# Reshaping a minibinder against a DUF4440 protein

The surface this binder covers is an alanine-rich helix, the loop leading into it, and a neighbouring patch of strand and loop, mixing nonpolar side chains with polar and charged ones. It belongs to a DUF4440 domain-containing protein from Pseudomonadota. All structures and outcomes here are computer predictions, not measurements.

Target sequence: MKSLFFVAALTGAAHVGAARSTPVSLPASLAHAAAEFDHAQIASDAAALKRLLADDYLLFNSGAQVEDKAAFIKDYTAKGFALKPYKVEQQVIRVWPHGAVLGGVVTLQGASEGKPFKARLRFADVWREKAGVWQVAFTQVTRVP

The starting binder has 74 residues: SFEERLEELFDLLDEAKNVDEAYRILEALFELLADDDDDDDDDDDEIIDAIEERAQEKGWQWLFLYPLQQYESQ

At the outset, the binder's fourth helix supplies most contacts, with Trp62 among the target's Ala34, Val88, Ile93 and Leu102. Each trial makes replacements in the running best and is compared with it.

## Trial 1: D39L/Q61G

In your view, is D39L/Q61G a gain or a loss for binding?

Result: A predicted gain, and the new running best.

Binder position 39 makes no lasting contact either way. Gly61, in the fourth helix, gives up glutamine's hydrogen bond to target Asp38 and its contact with Val88, while binder Gln56 gains a hydrogen bond to the Val88 backbone. Removing a side chain may let the binder settle closer, though neither replacement is tested alone.

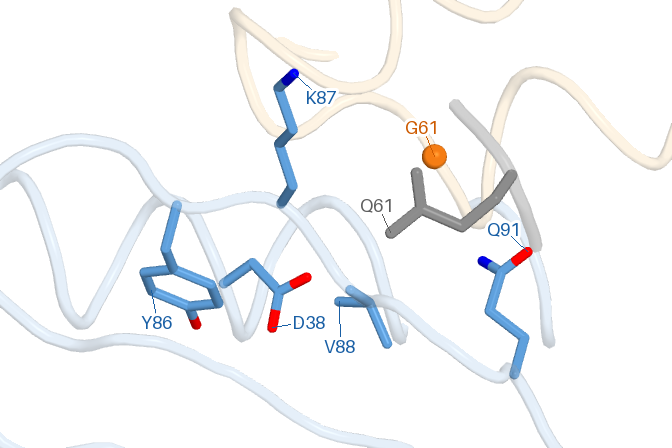
Q61G near target Asp38, Val88 and Gln91, with the old side chain gray, the new one orange and target residues blue. Each close-up shows one of several predicted models, with close polar atoms joined by dashes; the text counts only contacts that most of the models share.

## Trial 2: D45Q/W62Y

Does D45Q/W62Y strengthen binding?

Result: No, predicted binding gets far weaker.

The variant cannot be placed reliably on the target. Binder Asp45 has no regular partner, whereas Trp62 fills a largely nonpolar pocket. Disturbing that pocket is a possible cause, but without a dependable structure it remains a guess.

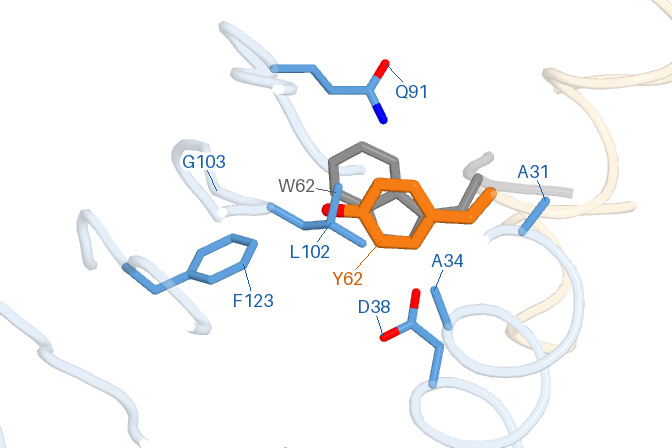
W62Y with target Ala34, Asp38, Gln91 and Leu102.

## Trial 3: D11E/E57A

Is complex formation favoured or disfavoured by D11E/E57A?

Result: Neither; the prediction hardly moves, and the running best stays.

Binder position 11 lies outside the interface. Glu57 only grazes target Pro85 and Lys87, and alanine still grazes Pro85, so the negative charge seems dispensable.

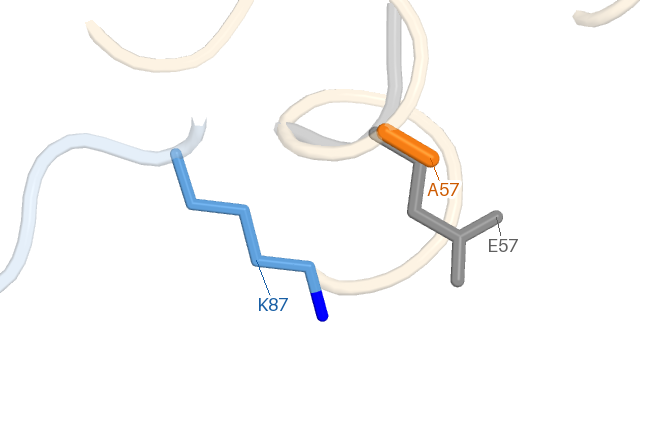
E57A beside target Lys87.

## Trial 4: D20Y/Q69N

What does D20Y/Q69N do to target engagement?

Result: Engagement is predicted to be much weaker.

No trustworthy arrangement emerges. In the running best, binder Gln69 rests against target Ser25 and Leu26 and hydrogen-bonds to the Leu26 backbone. Asparagine, one carbon shorter, may not reach. Tyrosine at binder position 20 could also crowd target His32.

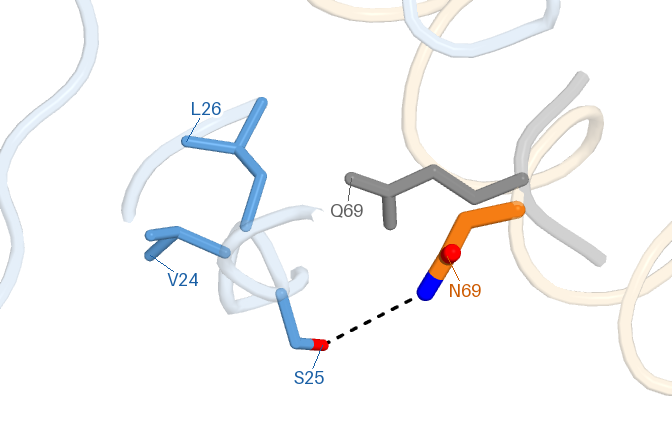
Q69N beside target Val24, Ser25 and Leu26.

## Trial 5: D45Q/K58G

Does binding get worse or better with D45Q/K58G?

Result: Better, by prediction; this becomes the running best.

Binder position 45 still has no partner. Position 58 hydrogen-bonds to target His39 through its backbone, so glycine keeps that bond. The binder shifts, bringing its Leu65 against target Arg20. Glycine's flexibility at the end of the third helix may permit the move.

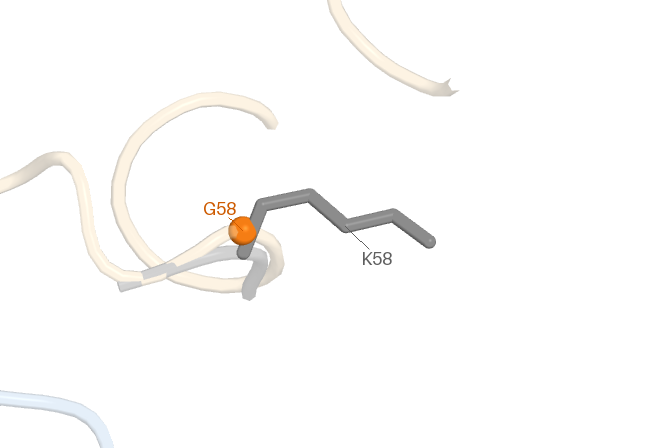
K58G, with the old binder laid onto the new pose and no target residue close enough to draw.

## Trial 6: E7V/D42L/G59Y/G61T

Would you call E7V/D42L/G59Y/G61T a gain or a loss?

Result: A large predicted loss.

Binder positions 7 and 42 stay clear of the target. Tyr59 adds contacts with target His39, Ile42 and Pro85, while Thr61 meets Val88 and Gln91 but loses glycine's backbone hydrogen bond to Gln91. More contact need not help: these glycines may allow a tight turn that larger residues strain.

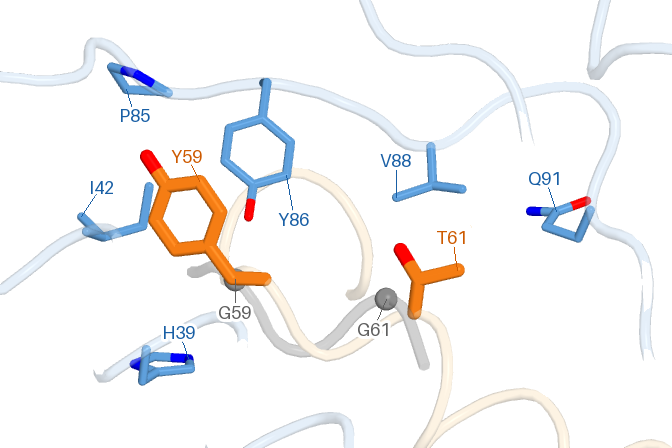
G59Y/G61T near target His39, Ile42, Pro85, Val88 and Gln91.

## Trial 7: D49F/L65H/Y66V/Q69Y

Does D49F/L65H/Y66V/Q69Y tighten the binder's hold?

Result: No, it is expected to loosen greatly.

The variant's placement is uncertain. Binder Asp49 has no partner by now, but Leu65 meets target Arg20 and Ile93, Tyr66 covers Leu26 through Ala28, and Gln69 bonds to Leu26. Changing all three probably undermines the fourth helix's grip.

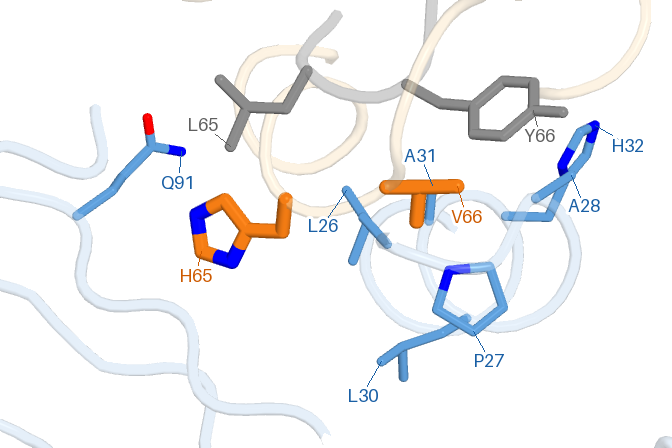
L65H/Y66V, laid onto the earlier design's pose, near target Leu26, Pro27, Ala28 and Gln91.

## Trial 8: Y23W/E52D/L65Y/Y66V

Does Y23W/E52D/L65Y/Y66V favour or disfavour the complex?

Result: The complex is strongly disfavoured in the model.

The binder shifts. Its Asp52 forms a salt bridge with target Arg20, and Tyr65 hydrogen-bonds to Gln91. However, Trp23 loses target His32, Val66 retains only Ala28, and Gln69 no longer lies against Leu26. The new polar bonds apparently cannot repay the lost packing.

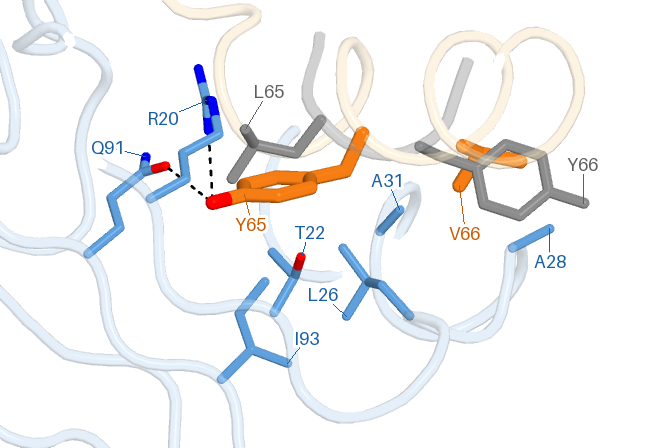
L65Y/Y66V among target Arg20, Leu26, Ala28, Gln91 and Ile93.

## Trial 9: W62Y/P67H

What consequence would you predict for W62Y/P67H?

Result: Stronger predicted engagement, making this the running best.

The binder moves again. Its Tyr62 leaves tryptophan's contacts with target Val88, Ile93 and Phe123, lies along Ala31, Ala34 and Ala35, and hydrogen-bonds to Gln91 and the Gly12 backbone. Binder Asp20 gains a hydrogen bond to target His32.

His67 contacts nothing on the target, but removing proline may relax the fourth helix. Since W62Y also appears in trial 2, its effect seems to depend on the surrounding sequence.

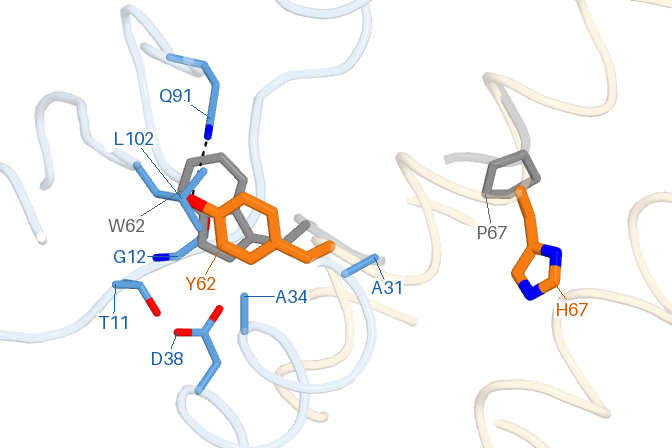
W62Y/P67H with target Gly12, Ala31, Ala34, Gln91 and Leu102.

## Trial 10: Y23F/E53D

Is binding better or worse with Y23F/E53D?

Result: Most likely neither, according to the model; the running best stands.

Both replacements are conservative, and neither binder position engages the target in this pose.

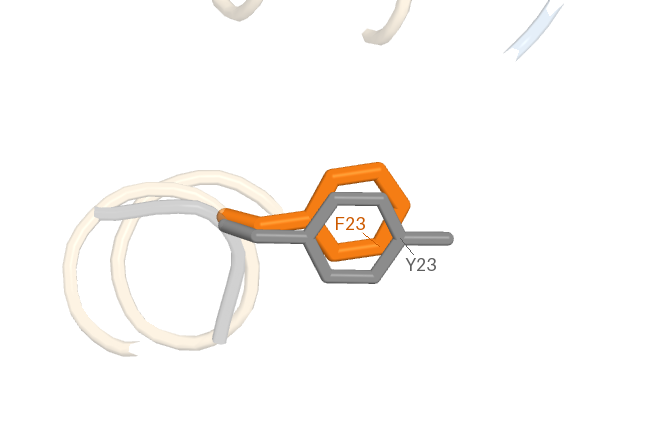
Y23F, with no target residue near enough to draw.

## Trial 11: I48E/G61L/Y62Q/Y66M

Is I48E/G61L/Y62Q/Y66M a gain or a loss, would you say?

Result: Seemingly a heavy loss of predicted binding.

No convincing complex forms. Binder Ile48 is off the interface, but the other replacements add bulk at Gly61 and remove both tyrosine rings from the target's alanine-rich helix. Any of these could be responsible.

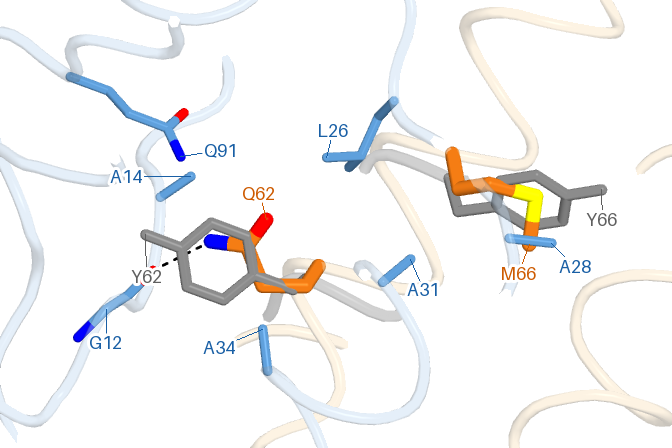
Y62Q/Y66M near target Leu26, Ala28, Ala31 and Ala34.

## Trial 12: E57F/Y62F

Does E57F/Y62F make binding stronger?

Result: No, computed binding gets weaker.

Binder position 57 touches target Pro85 either way. Phe62 stays against the alanines and Leu102 but, lacking a hydroxyl, loses the hydrogen bonds to Gly12 and Gln91, along with contact to Asp38. That suggests tyrosine's polar tip is useful here.

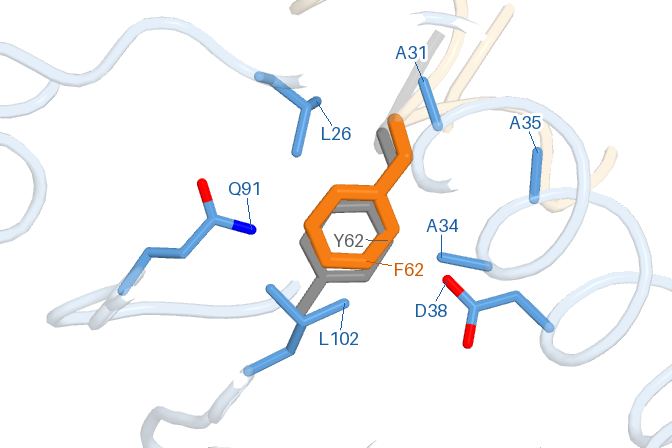
Y62F among target Ala31, Ala34, Ala35, Gln91 and Leu102.

## Trial 13: E57A/Y62H

Is the complex favoured or disfavoured by E57A/Y62H?

Result: Heavily disfavoured, the model predicts.

Binder His62 hydrogen-bonds to target Asp38 in place of Gly12 and Gln91, and binder Asp20 loses its bond to His32. Ala57 keeps target Pro85 and appears harmless in trial 3, so suspicion falls on histidine, whose smaller, more polar ring may suit the alanines poorly.

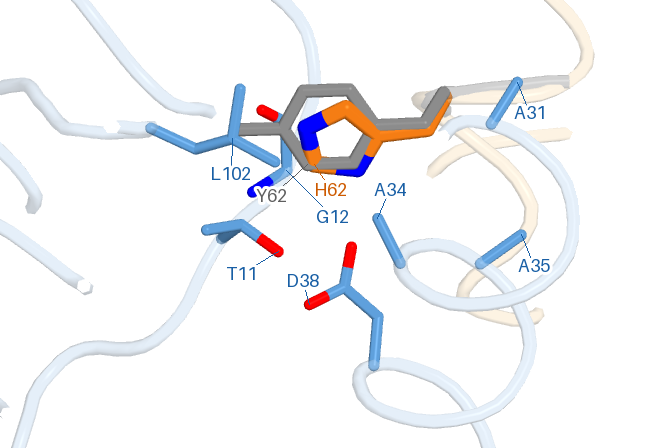
Y62H near target Ala31, Ala34, Ala35 and Asp38.

## Trial 14: F64I/Q69H

How would F64I/Q69H affect engagement?

Result: It is expected to be far weaker.

Binder position 64 makes no regular target contact. His69 keeps target Ser25 but loses Leu26, including the backbone hydrogen bond, and binder Gly58 loses its bond to His39. Glutamine's reach probably matters, although Phe64 might also support the binder's fold.

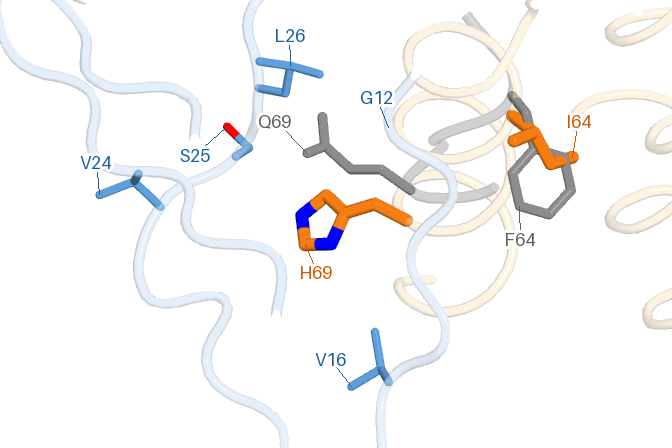
F64I/Q69H near target Val24, Ser25 and Leu26.

## Trial 15: D20I/I48T

Does binding worsen or improve with D20I/I48T?

Result: It worsens in the prediction.

Binder Thr48 gains a hydrogen bond to target Arg20, but Ile20 cannot reproduce aspartate's bond to target His32. Binder Tyr23 and Leu63 now touch that histidine, apparently without compensating.

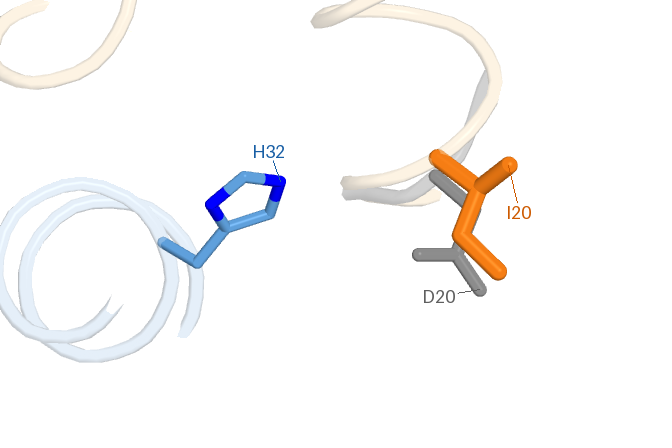
D20I beside target His32.

## Trial 16: D37P/Q56Y/E57A/Q70E

Do you see D37P/Q56Y/E57A/Q70E as a gain or a loss?

Result: A modelled gain, carried forward as the running best.

Binder positions 37 and 70 have no target partners, and Ala57 only brushes Pro85. In the third helix, Tyr56 keeps contact with target Lys87 and adds a hydrogen bond to Gln91, while binder Glu52 gains a salt bridge with Lys87. These additions plausibly explain the gain, though no replacement is isolated.

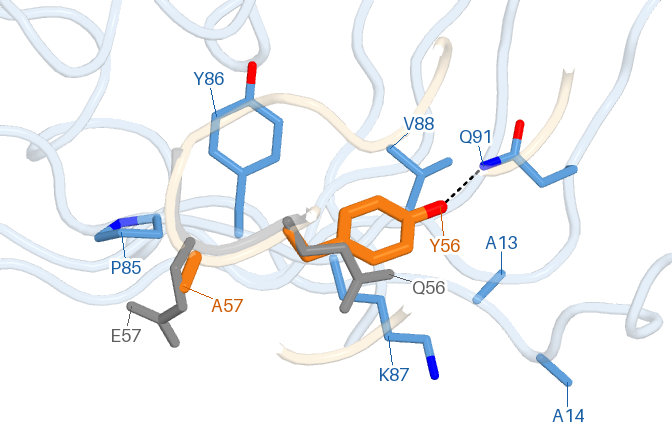
Q56Y/E57A near target Pro85, Lys87 and Gln91.

## Trial 17: Y56H/Y62W

Does Y56H/Y62W strengthen binding?

Result: No, binding is predicted to weaken.

Binder His56 stays against target Lys87 but loses the Gln91 hydrogen bond. Tyr62, which by now lacks its earlier hydrogen bonds, gives way to a tryptophan that trades contact with target Asp38 for Ile93. Either replacement could account for the decline.

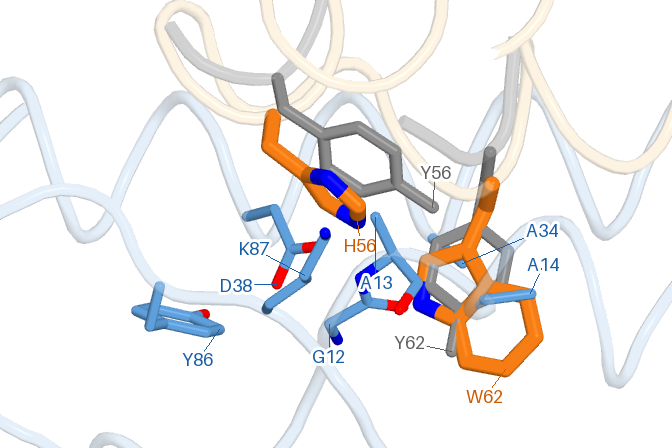
Y56H/Y62W near target Ala34, Asp38 and Lys87.

## Trial 18: E52L/Y56F

Is complex formation helped or hindered by E52L/Y56F?

Result: Hindered, the model suggests.

Binder Leu52 touches target Ala13 but cannot form the Lys87 salt bridge. Phe56 keeps Lys87 but has no hydroxyl for Gln91. This patch seems to prefer polar partners to purely nonpolar ones.

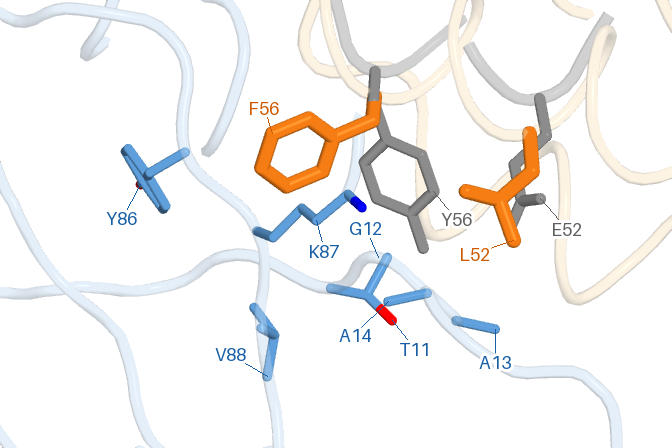
E52L/Y56F near target Gly12, Ala13 and Lys87.

## Trial 19: K17L/Y66M

What would you expect of K17L/Y66M?

Result: Weaker predicted engagement.

Binder position 17 only skims target His39 either way. Met66 keeps target Ala28 and Ala31 but loses Leu26 and Pro27, and binder Gln69 slips out of packing with Ser25 and Leu26. A broad ring probably covers this corner better than a flexible chain.

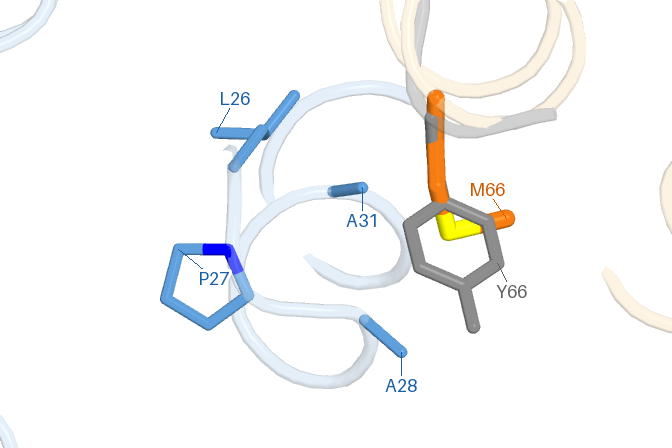
Y66M beside target Leu26, Pro27, Ala28 and Ala31.

## What this target wants

The overall best is the design from trial 16, which also carries the replacements from trials 1, 5 and 9. Its interface is modelled with confidence, and it is predicted to bind far better than the start.

Final sequence: SFEERLEELFDLLDEAKNVDEAYRILEALFELLADDPDLDDDDDQEIIDAIEERAYAGGWGYLFLYHLQEYESQ

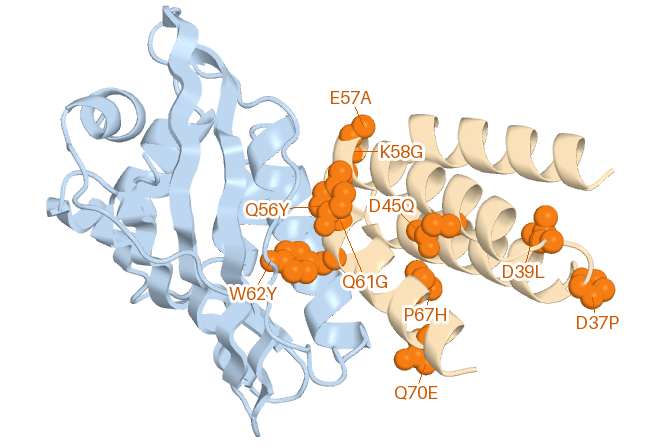
The final complex, with the target pale blue, the binder pale orange and side chains that differ from the start as orange spheres.

The predictions favour a fourth helix with tyrosine at binder position 62, against the target's helical alanines and Leu102, tyrosine at 66 over Leu26 through Ala31, and glutamine at 69 reaching the Leu26 backbone. Around this core they favour polar partners: binder Asp20 for target His32, Glu52 for Lys87, and Tyr56 for Gln91. Glycine suits binder positions 58, whose backbone bonds to target His39, 59 and 61.

The same predictions argue against bulk at binder positions 59 and 61, smaller side chains at 66, substitutes for Gln69, and nonpolar replacements that remove those polar bonds. Because every trial combines replacements, these preferences are inferences, and extra contacts alone are a poor guide to predicted binding.